# Sequence edits to a minibinder for a stress-response A/B barrel protein

A surface that mixes charged and nonpolar side chains poses a chemical problem: a binder has to cover the nonpolar parts without stripping water from charges it cannot pair. The target here, a stress-response A/B barrel domain-containing protein from Dikarya, presented such a site. It was mostly helical, with acidic, basic and neutral polar groups set among proline, alanine, leucine and methionine.

Target sequence: MAPVTRFAAFKYKPGTTNEQKRASLDGLIKLYEDNAHMVDVGPRGGANNSTEGFDKGFDVVFTVVFKSKAHRDEFVPDPAHLAYKESIMSIVEDVIVYDYEEGVFGY

Starting minibinder, 78 residues: ESKAQRILRKIKTGVEEFPKMKSIDDKRKLLEIIKQLLKKGRKENKAEGGSEEVAKLLEEYQKIYERYVKELAELEAQ

All structures and outcomes described here were computed, and none was measured in an experiment. Each trial made one edit to the incumbent, the best design up to that point, and was compared with it.

## Trial 1: Leu30Phe

Leu30Phe placed an aromatic ring in the binder's second helix. The starting design could not be positioned reliably on the target, so the leucine had no assignable partners. Predicted binding was about the same, the placement stayed uncertain, and the edit was not kept.

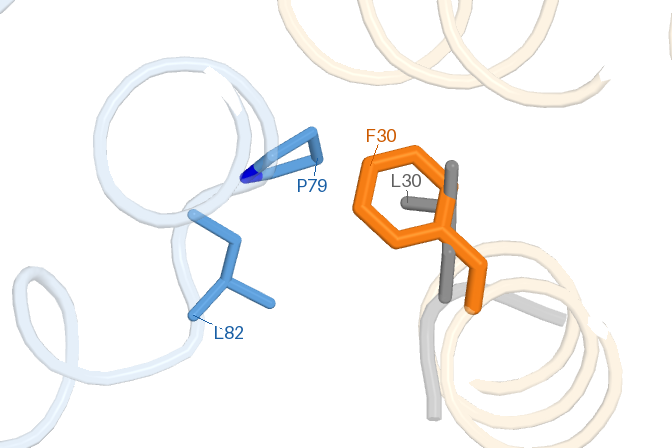
Leu30Phe, with the old side chain in gray, the new one in orange, and target Pro79 and Leu82 in blue. Here and below, any dashes link polar atoms that lie close in one sampled model; a bond that most other predictions lack is treated as absent in the text.

## Trial 2: Lys10Gln

In the binder's first helix, Lys10Gln exchanged a positive charge of unknown contacts for a neutral amide. The modelled interaction got weaker, and lysine stayed. The charge may have been useful near the acidic residues of the site, but no dependable pose showed this.

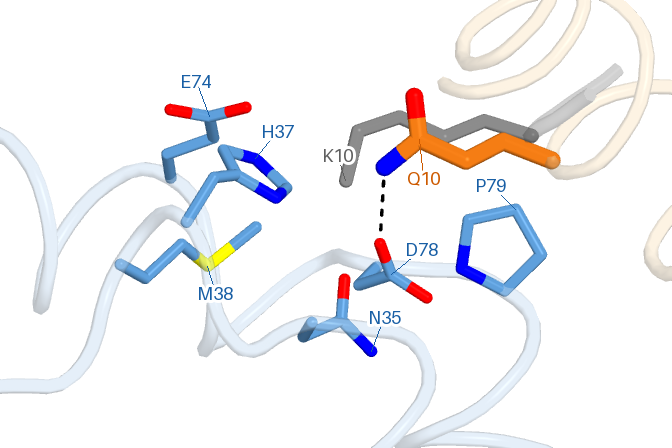
Lys10Gln, shown with target residues including Asn35, Glu74 and Asp78.

## Trial 3: Lys10Arg

Lys10Arg kept the charge of the same lysine but spread it over a broader guanidinium group. This variant was also predicted to bind worse and was dropped. Its pose was unresolved, though the result suggested that charge alone did not account for the preference for lysine.

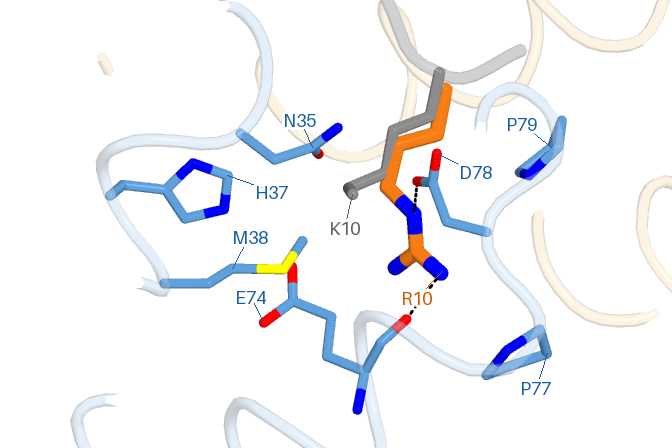
Lys10Arg, shown with target residues including Asn35, Glu74 and Asp78.

## Trial 4: Gln5Glu

Gln5Glu turned an amide with no established partner, early in the first helix, into a carboxylate. The modelled interaction was essentially unchanged. The binder still lacked a settled position, and the start remained the incumbent.

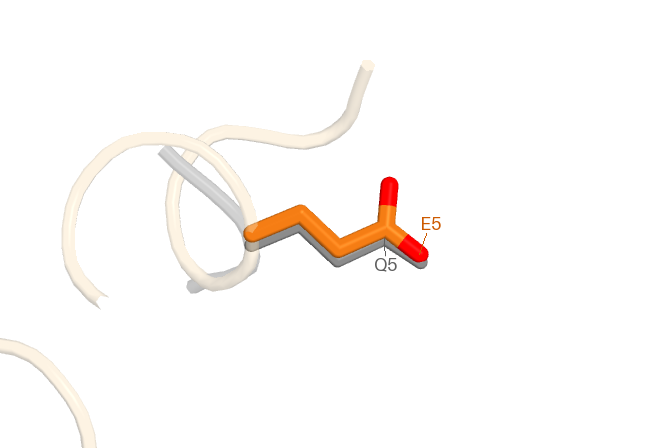
Gln5Glu, with no target residue near enough to be drawn.

## Trial 5: Arg6Phe

Arg6Phe replaced a charged first-helix residue, its contacts likewise undefined, with a nonpolar ring. Predicted binding worsened, so arginine was retained. Neither design had a trustworthy pose from which to read a cause.

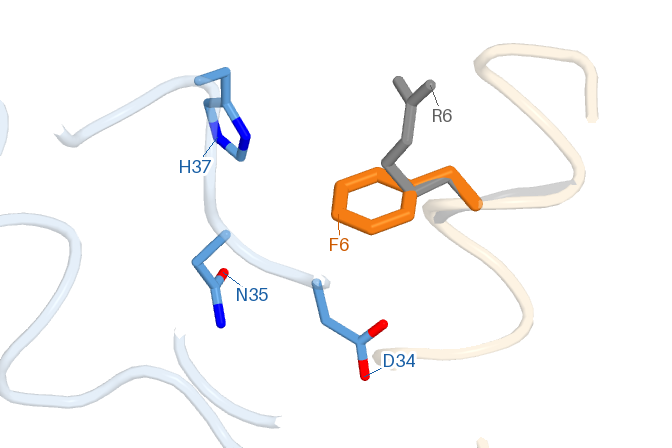
Arg6Phe, with the old binder laid onto the new pose beside target Asp34, Asn35 and His37.

## Trial 6: Glu17Arg

Glu17Arg reversed a charge late in the first helix, where the glutamate's partners were unknown. The modelled interaction weakened and the edit was discarded. The placement remained too doubtful to explain why.

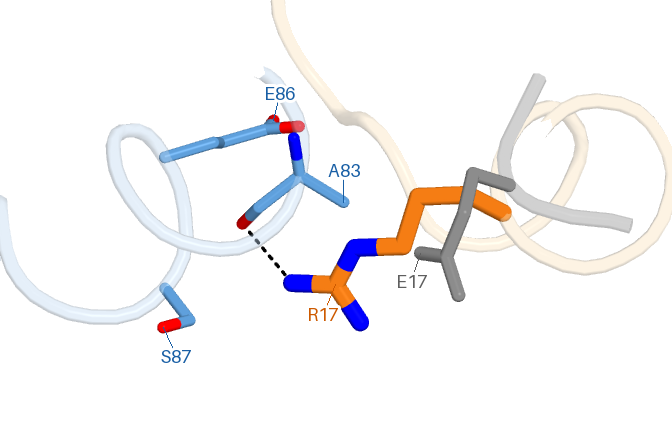
Glu17Arg, shown with target Ala83, Glu86 and Ser87.

## Trial 7: Asp26Leu

Asp26Leu swapped a second-helix carboxylate, with no assignable contacts, for a branched hydrocarbon. The variant was predicted to bind better and became the incumbent. For the first time the binder took a well-defined pose, with its Leu26 resting against target Glu86. Aspartate would probably have repelled that glutamate, whereas leucine could lie along the nonpolar stem of its side chain.

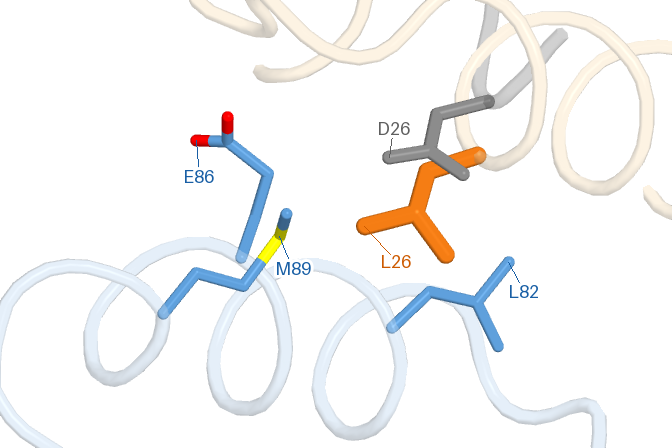
Asp26Leu, shown with target Leu82, Glu86 and Met89.

## Trial 8: Leu30Trp

Leu30Trp enlarged a second-helix residue that now sat against target Pro79. The modelled interaction became far weaker, and leucine stayed. The defined pose was lost, plausibly because the large, rigid indole could not fit where leucine had met the proline ring.

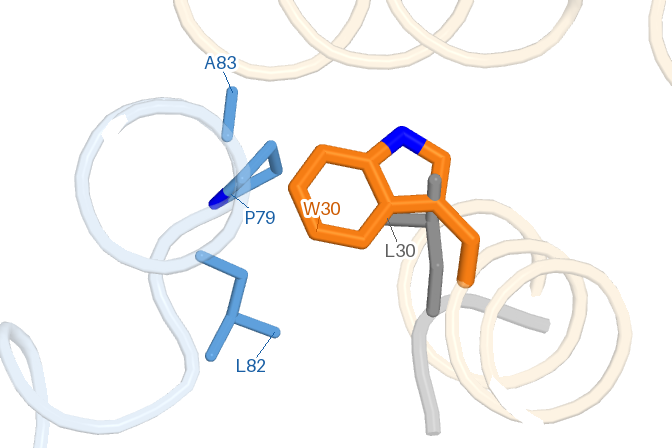
Leu30Trp, shown with target Pro79, Leu82 and Ala83.

## Trial 9: Lys22Leu

Lys22Leu altered the loop between the binder's first and second helices, where the lysine made a backbone hydrogen bond to target Glu86. The variant was predicted to bind worse and was set aside. The backbone bond survived. Binder Arg6 gained contact with target His37, and binder Leu26 reached target Leu82 while binder Ile33 lost touch with it. These mixed shifts did not clearly explain the decline.

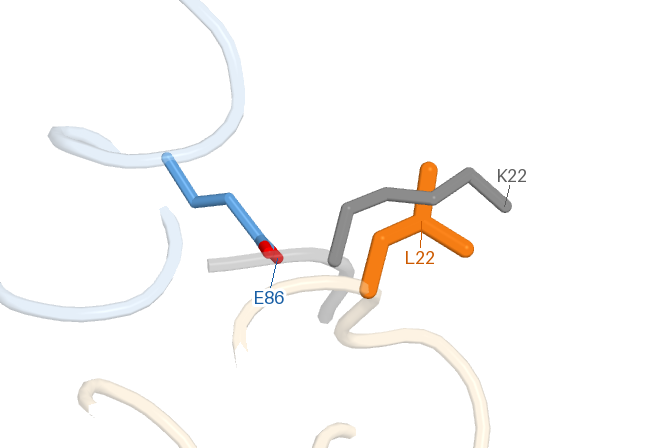
Lys22Leu, shown with target Glu86.

## Trial 10: Gly14Asp

Gly14Asp added a charged side chain where the first helix only grazed target Pro79. Predicted binding was far worse, and glycine was kept. No reliable pose remained. Glycine probably allowed a close approach, whereas aspartate could have crowded the proline and brought negative charge toward target Asp78.

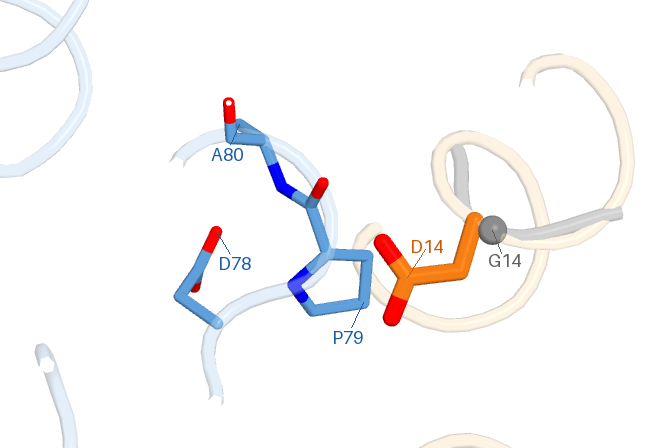
Gly14Asp, with the variant laid onto the earlier design's pose beside target Asp78, Pro79 and Ala80.

## Trial 11: Ile33Ser

Ile33Ser put a small hydroxyl-bearing residue in place of a second-helix isoleucine that touched target Pro77, Pro79 and Leu82. The modelled interaction got far stronger, making this variant the incumbent.

Binder Ser33 still lay against target Pro77 and now hydrogen-bonded to its backbone. Elsewhere, binder Arg6 met target His37, binder Lys29 met target Leu82, and binder Lys10 traded a salt bridge with target Glu74 for a hydrogen bond to target Asn35. Loops often leave backbone groups free to pair, and a short hydroxyl side chain probably satisfied such a group while letting both binder helices settle more favorably.

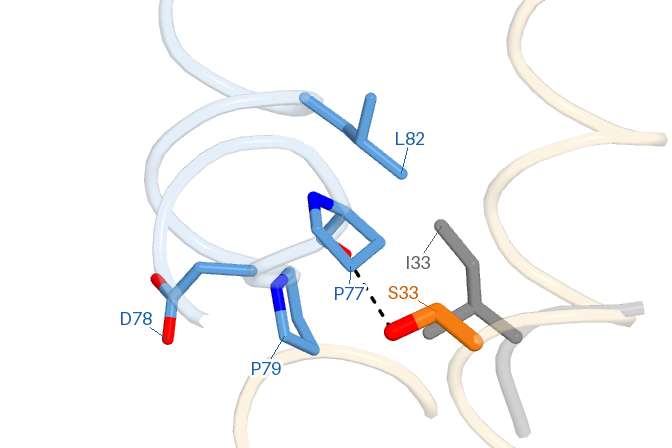
Ile33Ser, shown with target Pro77, Asp78, Pro79 and Leu82.

## Trial 12: Ser33Lys

Ser33Lys replaced the serine bonded to the backbone of target Pro77 with a long, positive side chain. The variant was predicted to bind far worse, so serine stayed. Lysine touched target Pro77 and Pro79 but lacked the hydrogen bond. Binder Arg6, Lys10 and Thr13 lost their respective contacts with target His37, Asn35 and Ala80, and binder Lys29 came near the like charge of target Lys85. As with isoleucine, a larger residue without that bond seemed to disturb the wider fit.

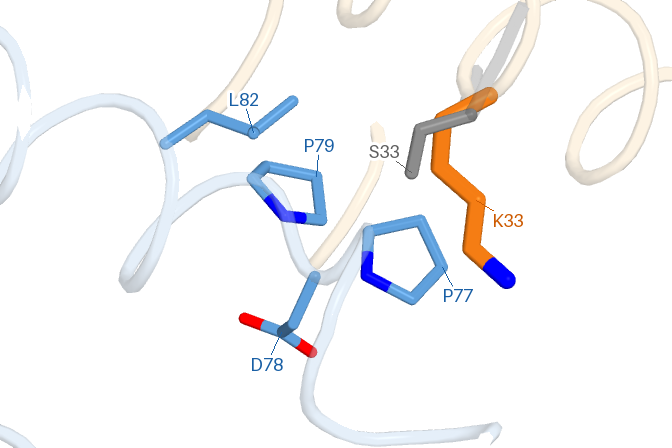
Ser33Lys, shown with target Pro77, Asp78, Pro79 and Leu82.

## Trial 13: Leu30Met

Leu30Met substituted an unbranched nonpolar chain for the leucine lying on target Pro79 and Leu82. Predicted binding hardly moved, and the incumbent stood. Methionine covered the same residues, although binder Met21 lost contact with target Leu82 and Ala83. Unlike tryptophan, it was presumably slim and flexible enough to fit. The earlier neutral result with phenylalanine, obtained without a settled pose, said little about the space available.

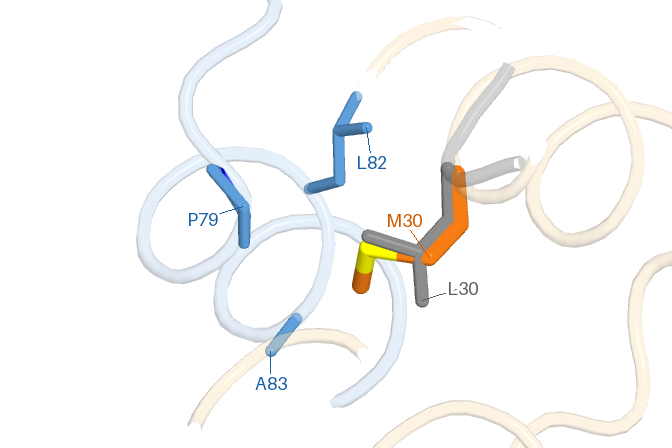
Leu30Met, shown with target Pro79, Leu82 and Ala83.

## Trial 14: Ser23Lys

Ser23Lys lengthened a binder loop residue that touched target Met89 and made a backbone hydrogen bond to target Glu86. The modelled interaction stayed about as strong, and the edit was not carried forward. Lysine preserved those contacts and also leaned on Glu86, while binder Arg9 hydrogen-bonded to the backbone of target Asp34. Losses may have offset these gains, since binder Met21 left target Leu82 and Ala83, and binder Leu26 left target Lys85.

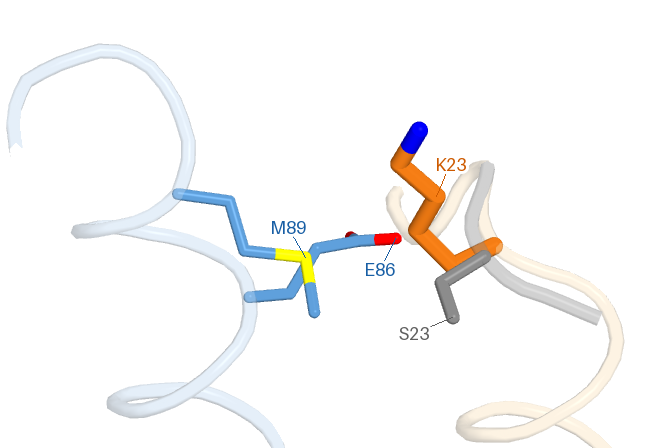
Ser23Lys, shown with target Glu86 and Met89.

## Trial 15: Leu26Phe

Leu26Phe introduced a ring where the second-helix leucine lay against target Lys85 and Glu86. The variant was predicted to bind about equally well, so leucine remained. Phenylalanine kept those partners and reached target Met89, while binder Ser23 shifted its packing from Met89 to Glu86. The extra bulk apparently redistributed contact without a net benefit.

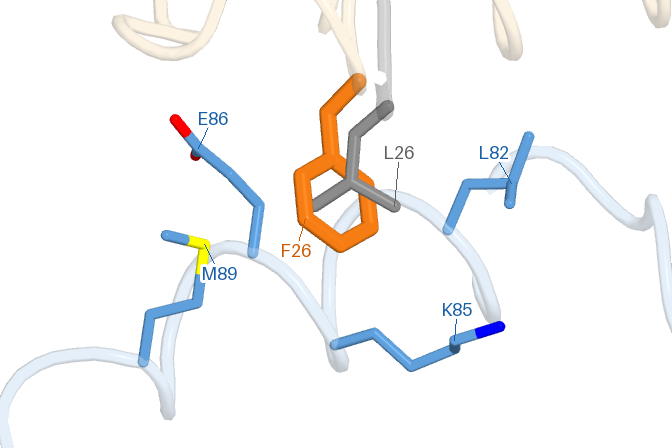
Leu26Phe, shown with target Leu82, Lys85, Glu86 and Met89.

## Trial 16: Lys22Ile

Lys22Ile placed a branched nonpolar residue at the loop position that made a backbone hydrogen bond to target Glu86. There was no appreciable change in predicted binding, and lysine was retained. The bond persisted, consistent with a contact that did not need the lysine side chain. Leucine had fared worse here in an earlier incumbent, a difference the contacts left unexplained.

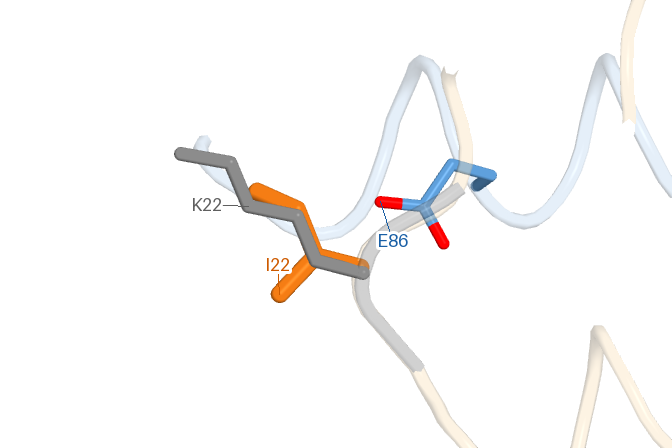
Lys22Ile, shown with target Glu86.

## Trial 17: Arg6Tyr

Arg6Tyr exchanged the first-helix arginine resting on target His37 for a phenol. The modelled interaction got stronger, and the edit was kept. Tyrosine both packed against and hydrogen-bonded to target His37 and Glu74, and binder Lys10 gained packing against target Asp78. A ring with a polar tip probably suited this polar patch. Phenylalanine, which lacks the hydroxyl, had lowered predicted binding, but it was tried in the starting design, so the comparison did not isolate that group.

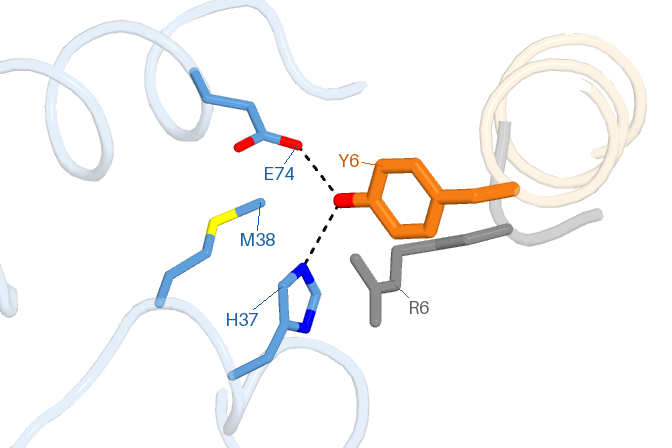
Arg6Tyr, shown with target His37, Met38 and Glu74.

## Arg6Tyr, Asp26Leu and Ile33Ser together

The best design overall: ESKAQYILRKIKTGVEEFPKMKSIDLKRKLLESIKQLLKKGRKENKAEGGSEEVAKLLEEYQKIYERYVKELAELEAQ

It carried these three edits, had a confidently modelled interface, and was predicted to bind far better than the start.

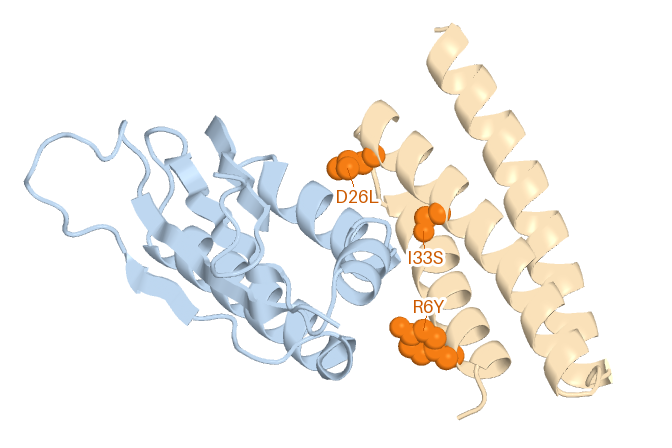
The whole final complex, with the target in pale blue, the binder in pale orange, and the side chains that differ from the start as orange spheres.

On the binder's second helix, the predictions favored a small hydrogen-bonding residue at position 33, facing the backbone of target Pro77. They also favored nonpolar side chains nearby: leucine or phenylalanine at 26 against target Lys85 and Glu86, and leucine or methionine at 30 against target Pro79 and Leu82.

On the first helix, they favored tyrosine at 6 for target His37 and Glu74, lysine at 10 for a hydrogen bond to target Asn35 and a salt bridge with target Asp78, and keeping Gly14 and Glu17. Binder loop positions 22 and 23 held target Glu86 through backbone hydrogen bonds and gained nothing from the side chains tried. Binder Thr13, Met21, Lys29 and Leu37 completed the packing but were never varied.

The predictions argued most strongly against tryptophan at binder position 30, aspartate at 14, and isoleucine or lysine at 33. They also disfavored aspartate at 26 and, in the designs where they were tried, phenylalanine at 6, glutamine or arginine at 10, arginine at 17 and leucine at 22.